The target is the UPF0738 protein Bcer98_0913 from Bacillus cytotoxicus.

Target sequence: MQNKIQVKSVKERENALIFCAENTEIEVKELTARNHVLVDSDHLSFLYILENESSFVYVSIPHTCWEAMREAMQQDKKMFVHVNDMEIELEQLKEELEYLIRNIEGNANYGEELVSAVEKVFL

Starting minibinder sequence: SEEEKERIYQEAMAAYEEALPEFREEYGLTPEEERQLMLRFRALVEAALNGFSAPEPDGSGKNALDKIMAFLEELLEALKQ

The two are predicted to dock like this:
């Protein structure tokens, strides 16, 4: 398993969306948000990049969480990942996703299934 | 294999370090621009080795980082052979 934090569900708070991730043996102390998002087309997921001492750790946000994420983006809520009793803000996730969604729209390079899923939820 | 991925990663970083002084001189990179370039290149290499996709650079060609990243994408493709 790569350095991946797997989101399994979401929880809403008054002004925040929390991505609830399964526990991990990855050392999560001092992870820093790095405002980059990658796409994992094989698992229909966005990967938000965190960094620890020169190692990337990916927060995997699967398509099952995207409708809640879209609503949080529309309401300008802060978004966090909760993992191993830590909460880490995914800084600039909204801005990065807006850029990425425009990059994905109509772009077969991301794979037909990923493009379709993104357009269905976000466009 | 994991060993081959590590070799490719190390070769990519070495090539980047060798090329960086020329990028710095040619484009006049600020320290923040260098930090962003390194982050974007590391993400590109990791994406290629793990089968992820990175967003494409702004196609306008207006800033140095996008031009450098286009070059680095070609470099990485050559190293993967």
């Amino acid at each position: 398993m790569q350095n991946k934090i797997q989101v399994k569900s979401v929880k809403e708070r008054e002004n925040a969306l929390i991505f609830c991730a399964e526990n991990t043996e990855i050392e999560v102390k001092e992870l820093t948000a790095r405002n980059h998002v990658l796409v994992d087309s094989d698992h229909l997921s966005f990967l938000y990049i965190l960094e620890n001492e020169s190692s990337f750790v990916y927060v995997s946000i699967p398509h099952t969480c995207w409708e809640a994420m879209r609503e949080a983006m529309q309401q300008d809520k802060k978004m966090f990942v909760h993992v191993n009793d830590m909460e880490i803000e995914l800084e600039q996730l909204k801005e990065e996703l807006e850029y990425l969604i425009r990059n994905i729209e109509g772009n077969a390079n991301y794979g037909e299934e990923l493009v379709s899923a993104v357009e269905k939820v976000f466009l | 294999s994991e060993e081959e991925k590590e070799r490719i990663y190390q070769e990519a970083m070495a090539a980047y370090e060798e090329a960086l002084p020329e990028f710095r001189e040619e484009y006049g990179l600020t320290p923040e621009e260098e930090r962003q370039l390194m982050l974007r290149f590391r993400a590109l290499v990791e994406a290629a080795l793990n089968g992820f996709s990175a967003p494409e650079p702004d196609g306008s060609g207006k800033n140095a980082l996008d031009k450098i990243m286009a070059f680095l994408e070609e470099l990485l493709e050559a190293l993967k052979q």

All structures here are computed, so every effect on binding is a prediction rather than a measurement.

## Step 1: Glu46Asp

With Glu46Asp, in the binder's second helix, predicted affinity falls. Glu46 lies against the target's Phe56 and hydrogen bonds to its Tyr58, whereas the mutant cannot be placed reliably on the target. Aspartate keeps the charge but is one methylene shorter, so reach may be what matters here. The starting design remains the incumbent.

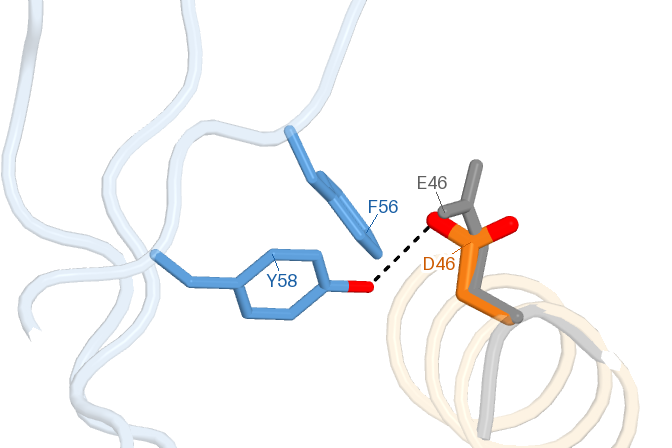
Glu46Asp, with the old side chain in gray, the new one in orange, and target residues Phe56 and Tyr58 in blue. Throughout, dashed lines are the polar contacts of just the one model drawn; the text counts only contacts that most of the models share.

## Step 2: Phe52Trp and Lys62Asp

The binder's loop takes Phe52Trp and Lys62Asp, and predicted affinity rises. Trp52 covers the same target residues as phenylalanine did: Leu38, Asp40, Leu47 and Tyr58. Position 62 makes no lasting contact in either form, and binder Glu46 moves off target Phe56. The larger indole may fill this mostly hydrophobic patch better, although the charge reversal could also contribute. Both mutations are kept.

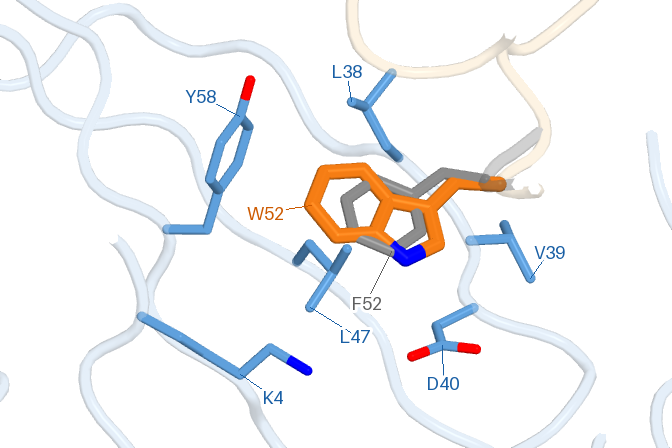
Phe52Trp among target residues including Leu38, Asp40, Leu47 and Tyr58.

## Step 3: Gln36Tyr and Ser53Phe

Gln36Tyr in the second helix is paired with Ser53Phe in the loop. Predicted affinity falls, and neither is retained. Position 53 keeps its backbone hydrogen bond to the backbone of target Val39, while the ring extends its packing from the target's Tyr110 to Ser41 and Asn109. Position 36 has no steady partner, but binder Arg40 engages target His36 and binder Glu46 returns to target Phe56. Against these gains, the backbone of binder Glu56 loses its hydrogen bond to target Asn103. Added contacts need not mean a better design.

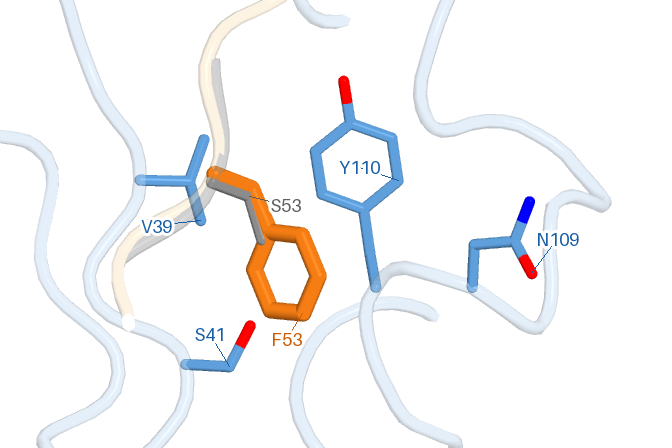
Ser53Phe beside target residues Val39, Ser41, Asn109 and Tyr110.

## Step 4: Glu34Ala, Gln36Tyr and Ser53Phe

When Glu34Ala, in the second helix, joins Gln36Tyr and Ser53Phe, predicted affinity falls below the incumbent's. Binder position 34 stays out of the interface. Tyr36 now rests on the target's His36, and Phe53 on its Ser41 and Tyr110. Some packing is gained elsewhere, but binder Leu39 leaves target Arg34, and the salt bridge from binder Arg42 to target Glu51 disappears. Those losses may outweigh the gains, and the set is discarded.

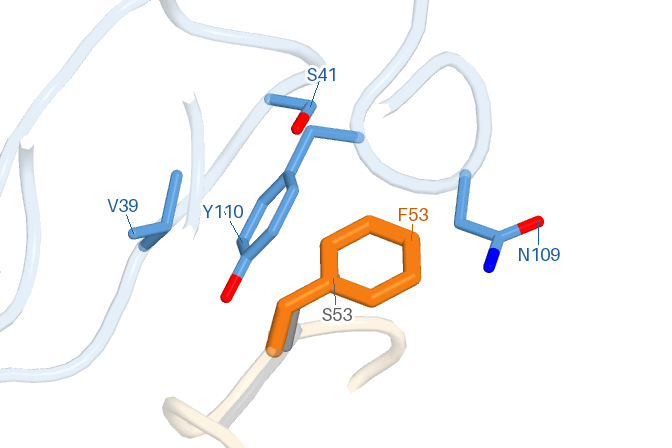
Ser53Phe with the target's Val39, Ser41, Asn109 and Tyr110.

## Step 5: Gln36Tyr

With Gln36Tyr alone, predicted affinity falls. Glutamine had no stable contact, and tyrosine only grazes target His36, which binder Arg40 also engages. Meanwhile binder Arg35 comes close to target Arg34, and repulsion between these positive charges is one possible cost. The incumbent is unchanged.

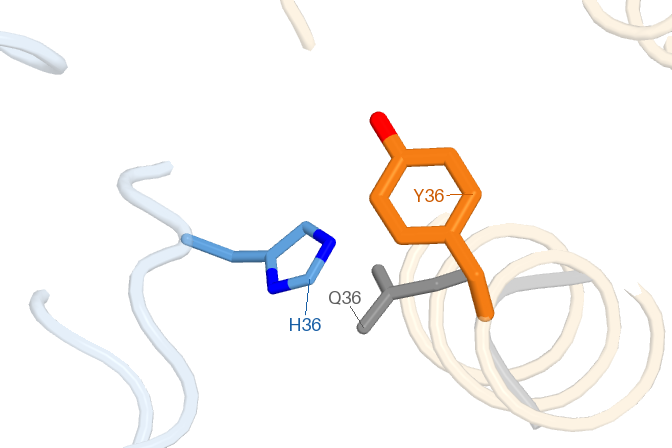
Gln36Tyr near target His36.

## Step 6: Gln36Tyr, Leu39Val and Ser53Phe

Gln36Tyr and Ser53Phe now come with Leu39Val in the second helix. Predicted affinity rises, and all three enter the incumbent. Binder Val39 touches the target's Arg34 and Phe56, as leucine did. Phe53 makes the contacts seen in step 3, and Tyr36 has no steady ones. Binder Arg40 packs and hydrogen bonds with target His36, and binder Ala43 meets target Leu38.

Only Leu39Val separates this variant from step 3, so it makes the difference in this background. The shorter side chain may let the helix settle in a way that suits its neighbors, though its own partners do not change.

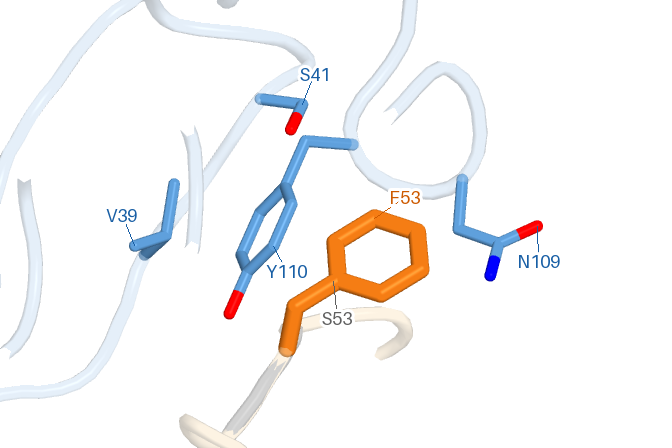
Ser53Phe and nearby target residues Val39, Ser41, Asn109 and Tyr110.

## Step 7: Ala43Ser and Glu56Val

After Ala43Ser in the second helix and Glu56Val in the loop, predicted affinity falls. Position 43 exchanges the target's Leu38 for its Phe56. Val56 preserves the backbone hydrogen bonds to target Tyr99 and Asn103, but binder Pro57 and Asp58 lose theirs to Tyr99. A new salt bridge from binder Arg35 to target Glu51 apparently does not compensate. A hydroxyl among hydrophobic groups or a disturbed loop could be responsible, and both mutations are dropped.

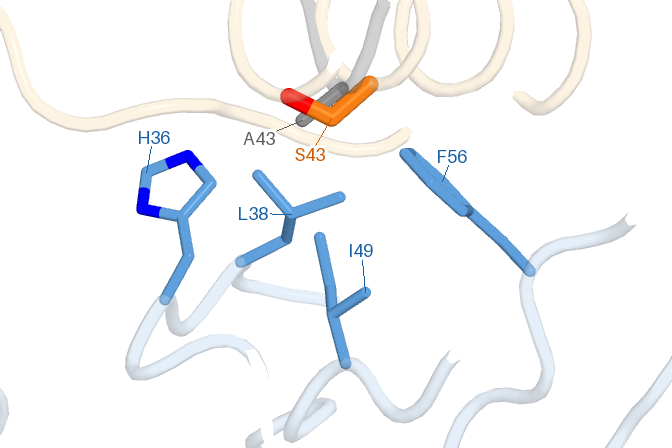
Ala43Ser facing target residues His36, Leu38, Ile49 and Phe56.

## Step 8: Val39Phe and Glu56Pro

The binder mutations Val39Phe and Glu56Pro leave predicted affinity about level. Phe39 adds the target's His36 and Ile49 to valine's partners. Pro56 keeps a backbone hydrogen bond to target Tyr99 but only packs against Asn103. Packing shifts elsewhere, and the binder's Arg40 and Arg42 lose hydrogen bonds to target His36 and Ser54, respectively. New packing and lost polar contacts may roughly cancel, and the incumbent stands.

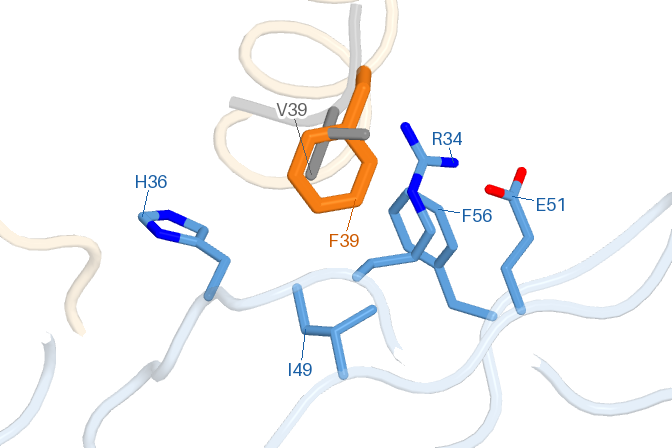
Val39Phe among target residues Arg34, His36, Ile49, Glu51 and Phe56.

## Step 9: Leu76Phe

Leu76Phe changes the binder's third helix, and predicted affinity rises. Neither residue has a persistent contact with the target, so the interface offers no explanation. Better packing within the binder is one possibility. Phe76 is carried forward.

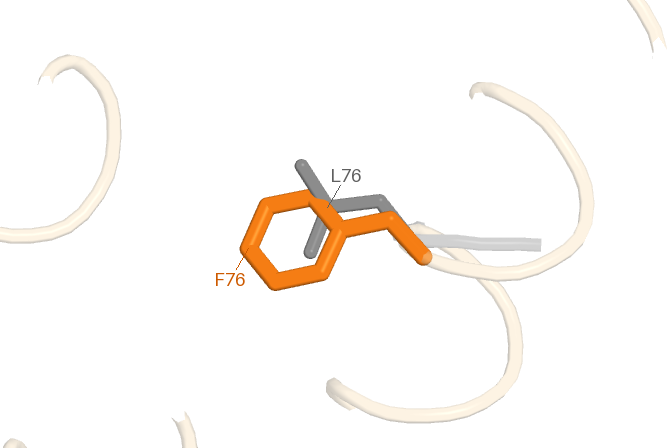
Leu76Phe, with no target residue close enough to draw.

## Step 10: Ser60Asp and Glu74Lys

With Ser60Asp in the loop and Glu74Lys in the third helix, predicted affinity rises, and both are adopted. Neither position engages the target before or after. Binder Arg42 even loses its packing on target Ser55, and binder Pro57 its backbone hydrogen bond to target Tyr99. The contacts do not account for the gain, which might reflect the redistributed charge.

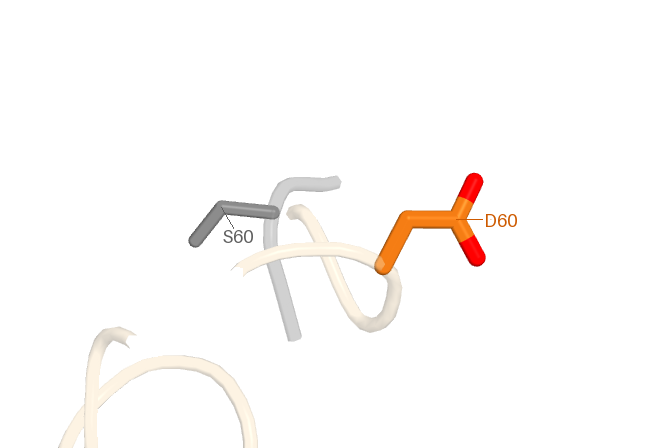
Ser60Asp, too far from the target for any of its residues to appear.

## Step 11: Ala64Pro and Glu77Lys

The third helix receives Ala64Pro and Glu77Lys. Predicted affinity rises, and the pair joins the incumbent. Both sites lack steady target contacts, so any cause is probably indirect. Proline near the start of a helix can stiffen the backbone, but its effect cannot be separated from that of the lysine.

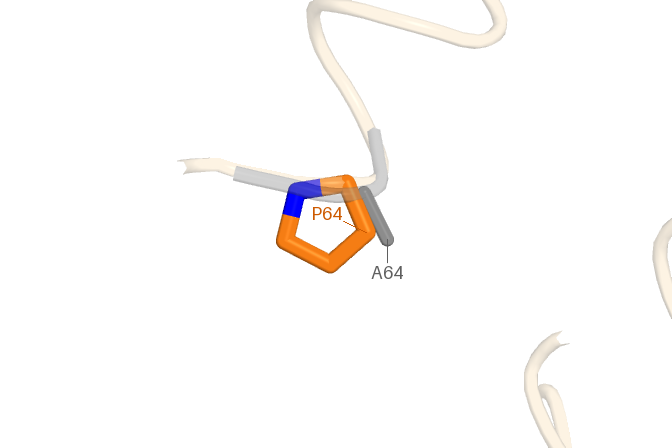
Ala64Pro, with no target residue within drawing range.

## Step 12: Leu20Ala and Phe53Lys

Combining Leu20Ala in the first helix with Phe53Lys in the loop leaves predicted affinity essentially unchanged. Position 20 stays out of the interface. Lys53 retains the backbone bond to target Val39 and the packing on target Tyr110, but gives up Ser41 and Asn109. Binder Pro55 and Asp58 lose contacts with the target's Asn103 and Tyr99, while binder Asn50 reaches target Gln2. Lysine's long aliphatic stem may partly substitute for the ring. Neither mutation is kept.

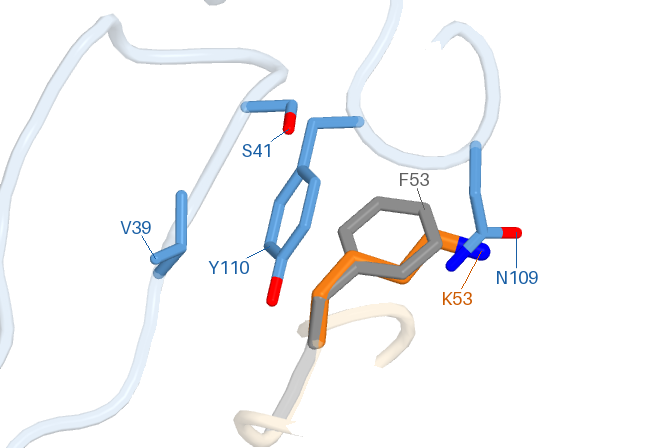
Phe53Lys beside target residues Val39, Ser41, Asn109 and Tyr110.

## Step 13: Lys80Met

With Lys80Met, near the end of the third helix, predicted affinity rises slightly. A charged side chain becomes nonpolar, but neither holds a contact with the target, leaving the small gain unexplained. Met80 is retained.

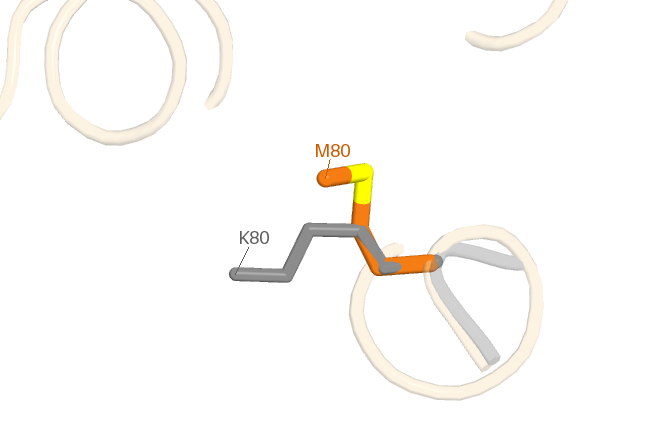
Lys80Met, with no target residue near enough to show.

## Step 14: Arg40Leu and Glu46Trp

Arg40Leu and Glu46Trp alter the second helix, and predicted affinity falls sharply. In the incumbent, Arg40 hydrogen bonds to the backbone of the target's Asn35, lies against its His36 and forms a salt bridge with its Glu96. Glu46 hydrogen bonds to target Tyr58. The mutant has no dependable modeled placement. Hydrophobic replacements probably cannot supply this polar network, although either mutation could dominate the loss. Both are rejected.

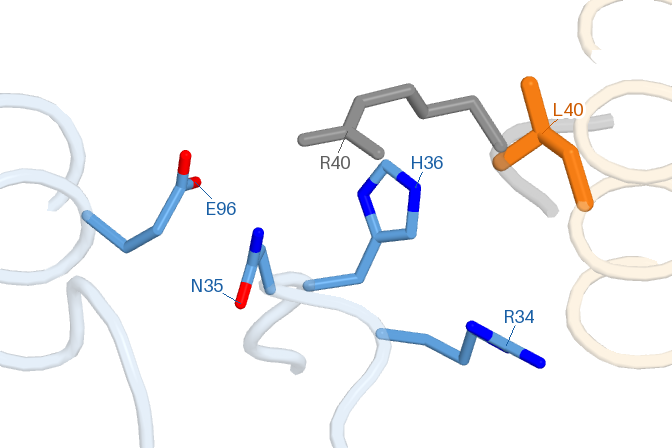
Arg40Leu with target residues Arg34, Asn35, His36 and Glu96.

## Step 15: Leu44Tyr, Trp52Phe and Phe53Ser

Leu44Tyr in the second helix accompanies two loop reversions, Trp52Phe and Phe53Ser. Predicted affinity falls, so the incumbent stays. Position 44 makes no steady target contact. Phe52 picks up the target's Met1 but loses its Tyr58, and Ser53 loses its Ser41 and Asn109. Binder Tyr36 gains hydrogen bonds to target His36 and Glu96, while binder Arg40 loses its salt bridge and binder Val39 leaves target Phe56. Reduced loop packing is a plausible cause, but Tyr44 may share the blame.

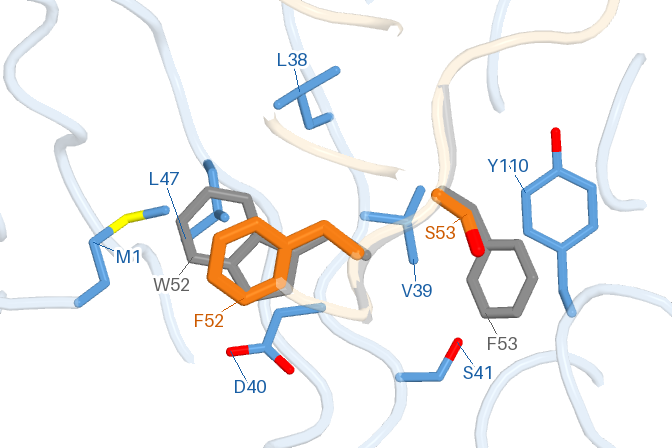
Trp52Phe and Phe53Ser among target residues including Met1, Asp40, Ser41, Leu47 and Tyr110.

## The resulting design

The best design overall is the incumbent from step 13, whose predicted affinity is far above that of the start. It carries Gln36Tyr, Leu39Val, Phe52Trp, Ser53Phe, Ser60Asp, Lys62Asp, Ala64Pro, Glu74Lys, Leu76Phe, Glu77Lys and Lys80Met.

Final sequence: SEEEKERIYQEAMAAYEEALPEFREEYGLTPEEERYLMVRFRALVEAALNGWFAPEPDGDGDNPLDKIMAFLEKLFKALMQ

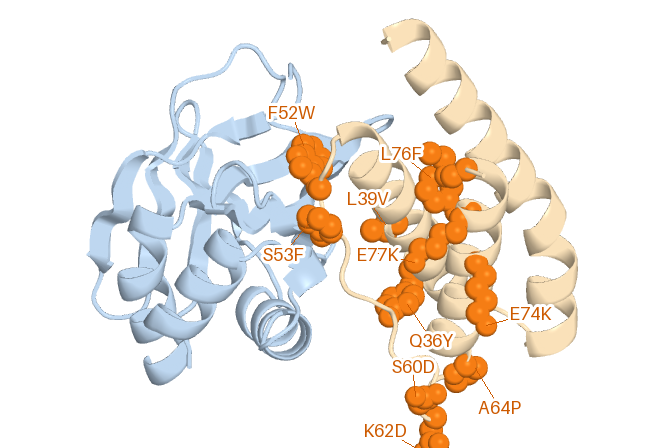
The final complex, with the target in pale blue, the binder in pale orange, and side chains that differ from the start as orange spheres.

## What this target wants

The predictions favor an interface built from the binder's second helix and the loop that follows. On the helix, they favor Arg40 for the target's Asn35, His36 and Glu96, and a full-length Glu46 for its Tyr58. Binder Val39 and Ala43 supply compact nonpolar packing against target Phe56 and Leu38, although phenylalanine at 39 is tolerated alongside Glu56Pro. Binder Arg42, never varied, contacts target Ser54 and Phe56.

In the loop, the favored designs place a large aromatic, Trp52, on the target's Asp40, Leu47 and Tyr58. Position 53 pairs its backbone with target Val39 and lays a side chain on target Tyr110, with phenylalanine or, apparently, lysine serving. Binder Pro55, also never varied, fits against the target's His36, Tyr99, Leu100 and Asn103, while the backbones of binder Glu56 and Asp58 bond to that tyrosine. Several predicted gains come from outside the interface, mostly in the third helix.

The predictions argue against shortening Glu46, making positions 40 and 46 hydrophobic together, combining Ser43 with Val56, shrinking positions 52 and 53 alongside Leu44Tyr, or introducing Tyr36 while binder position 39 is still leucine.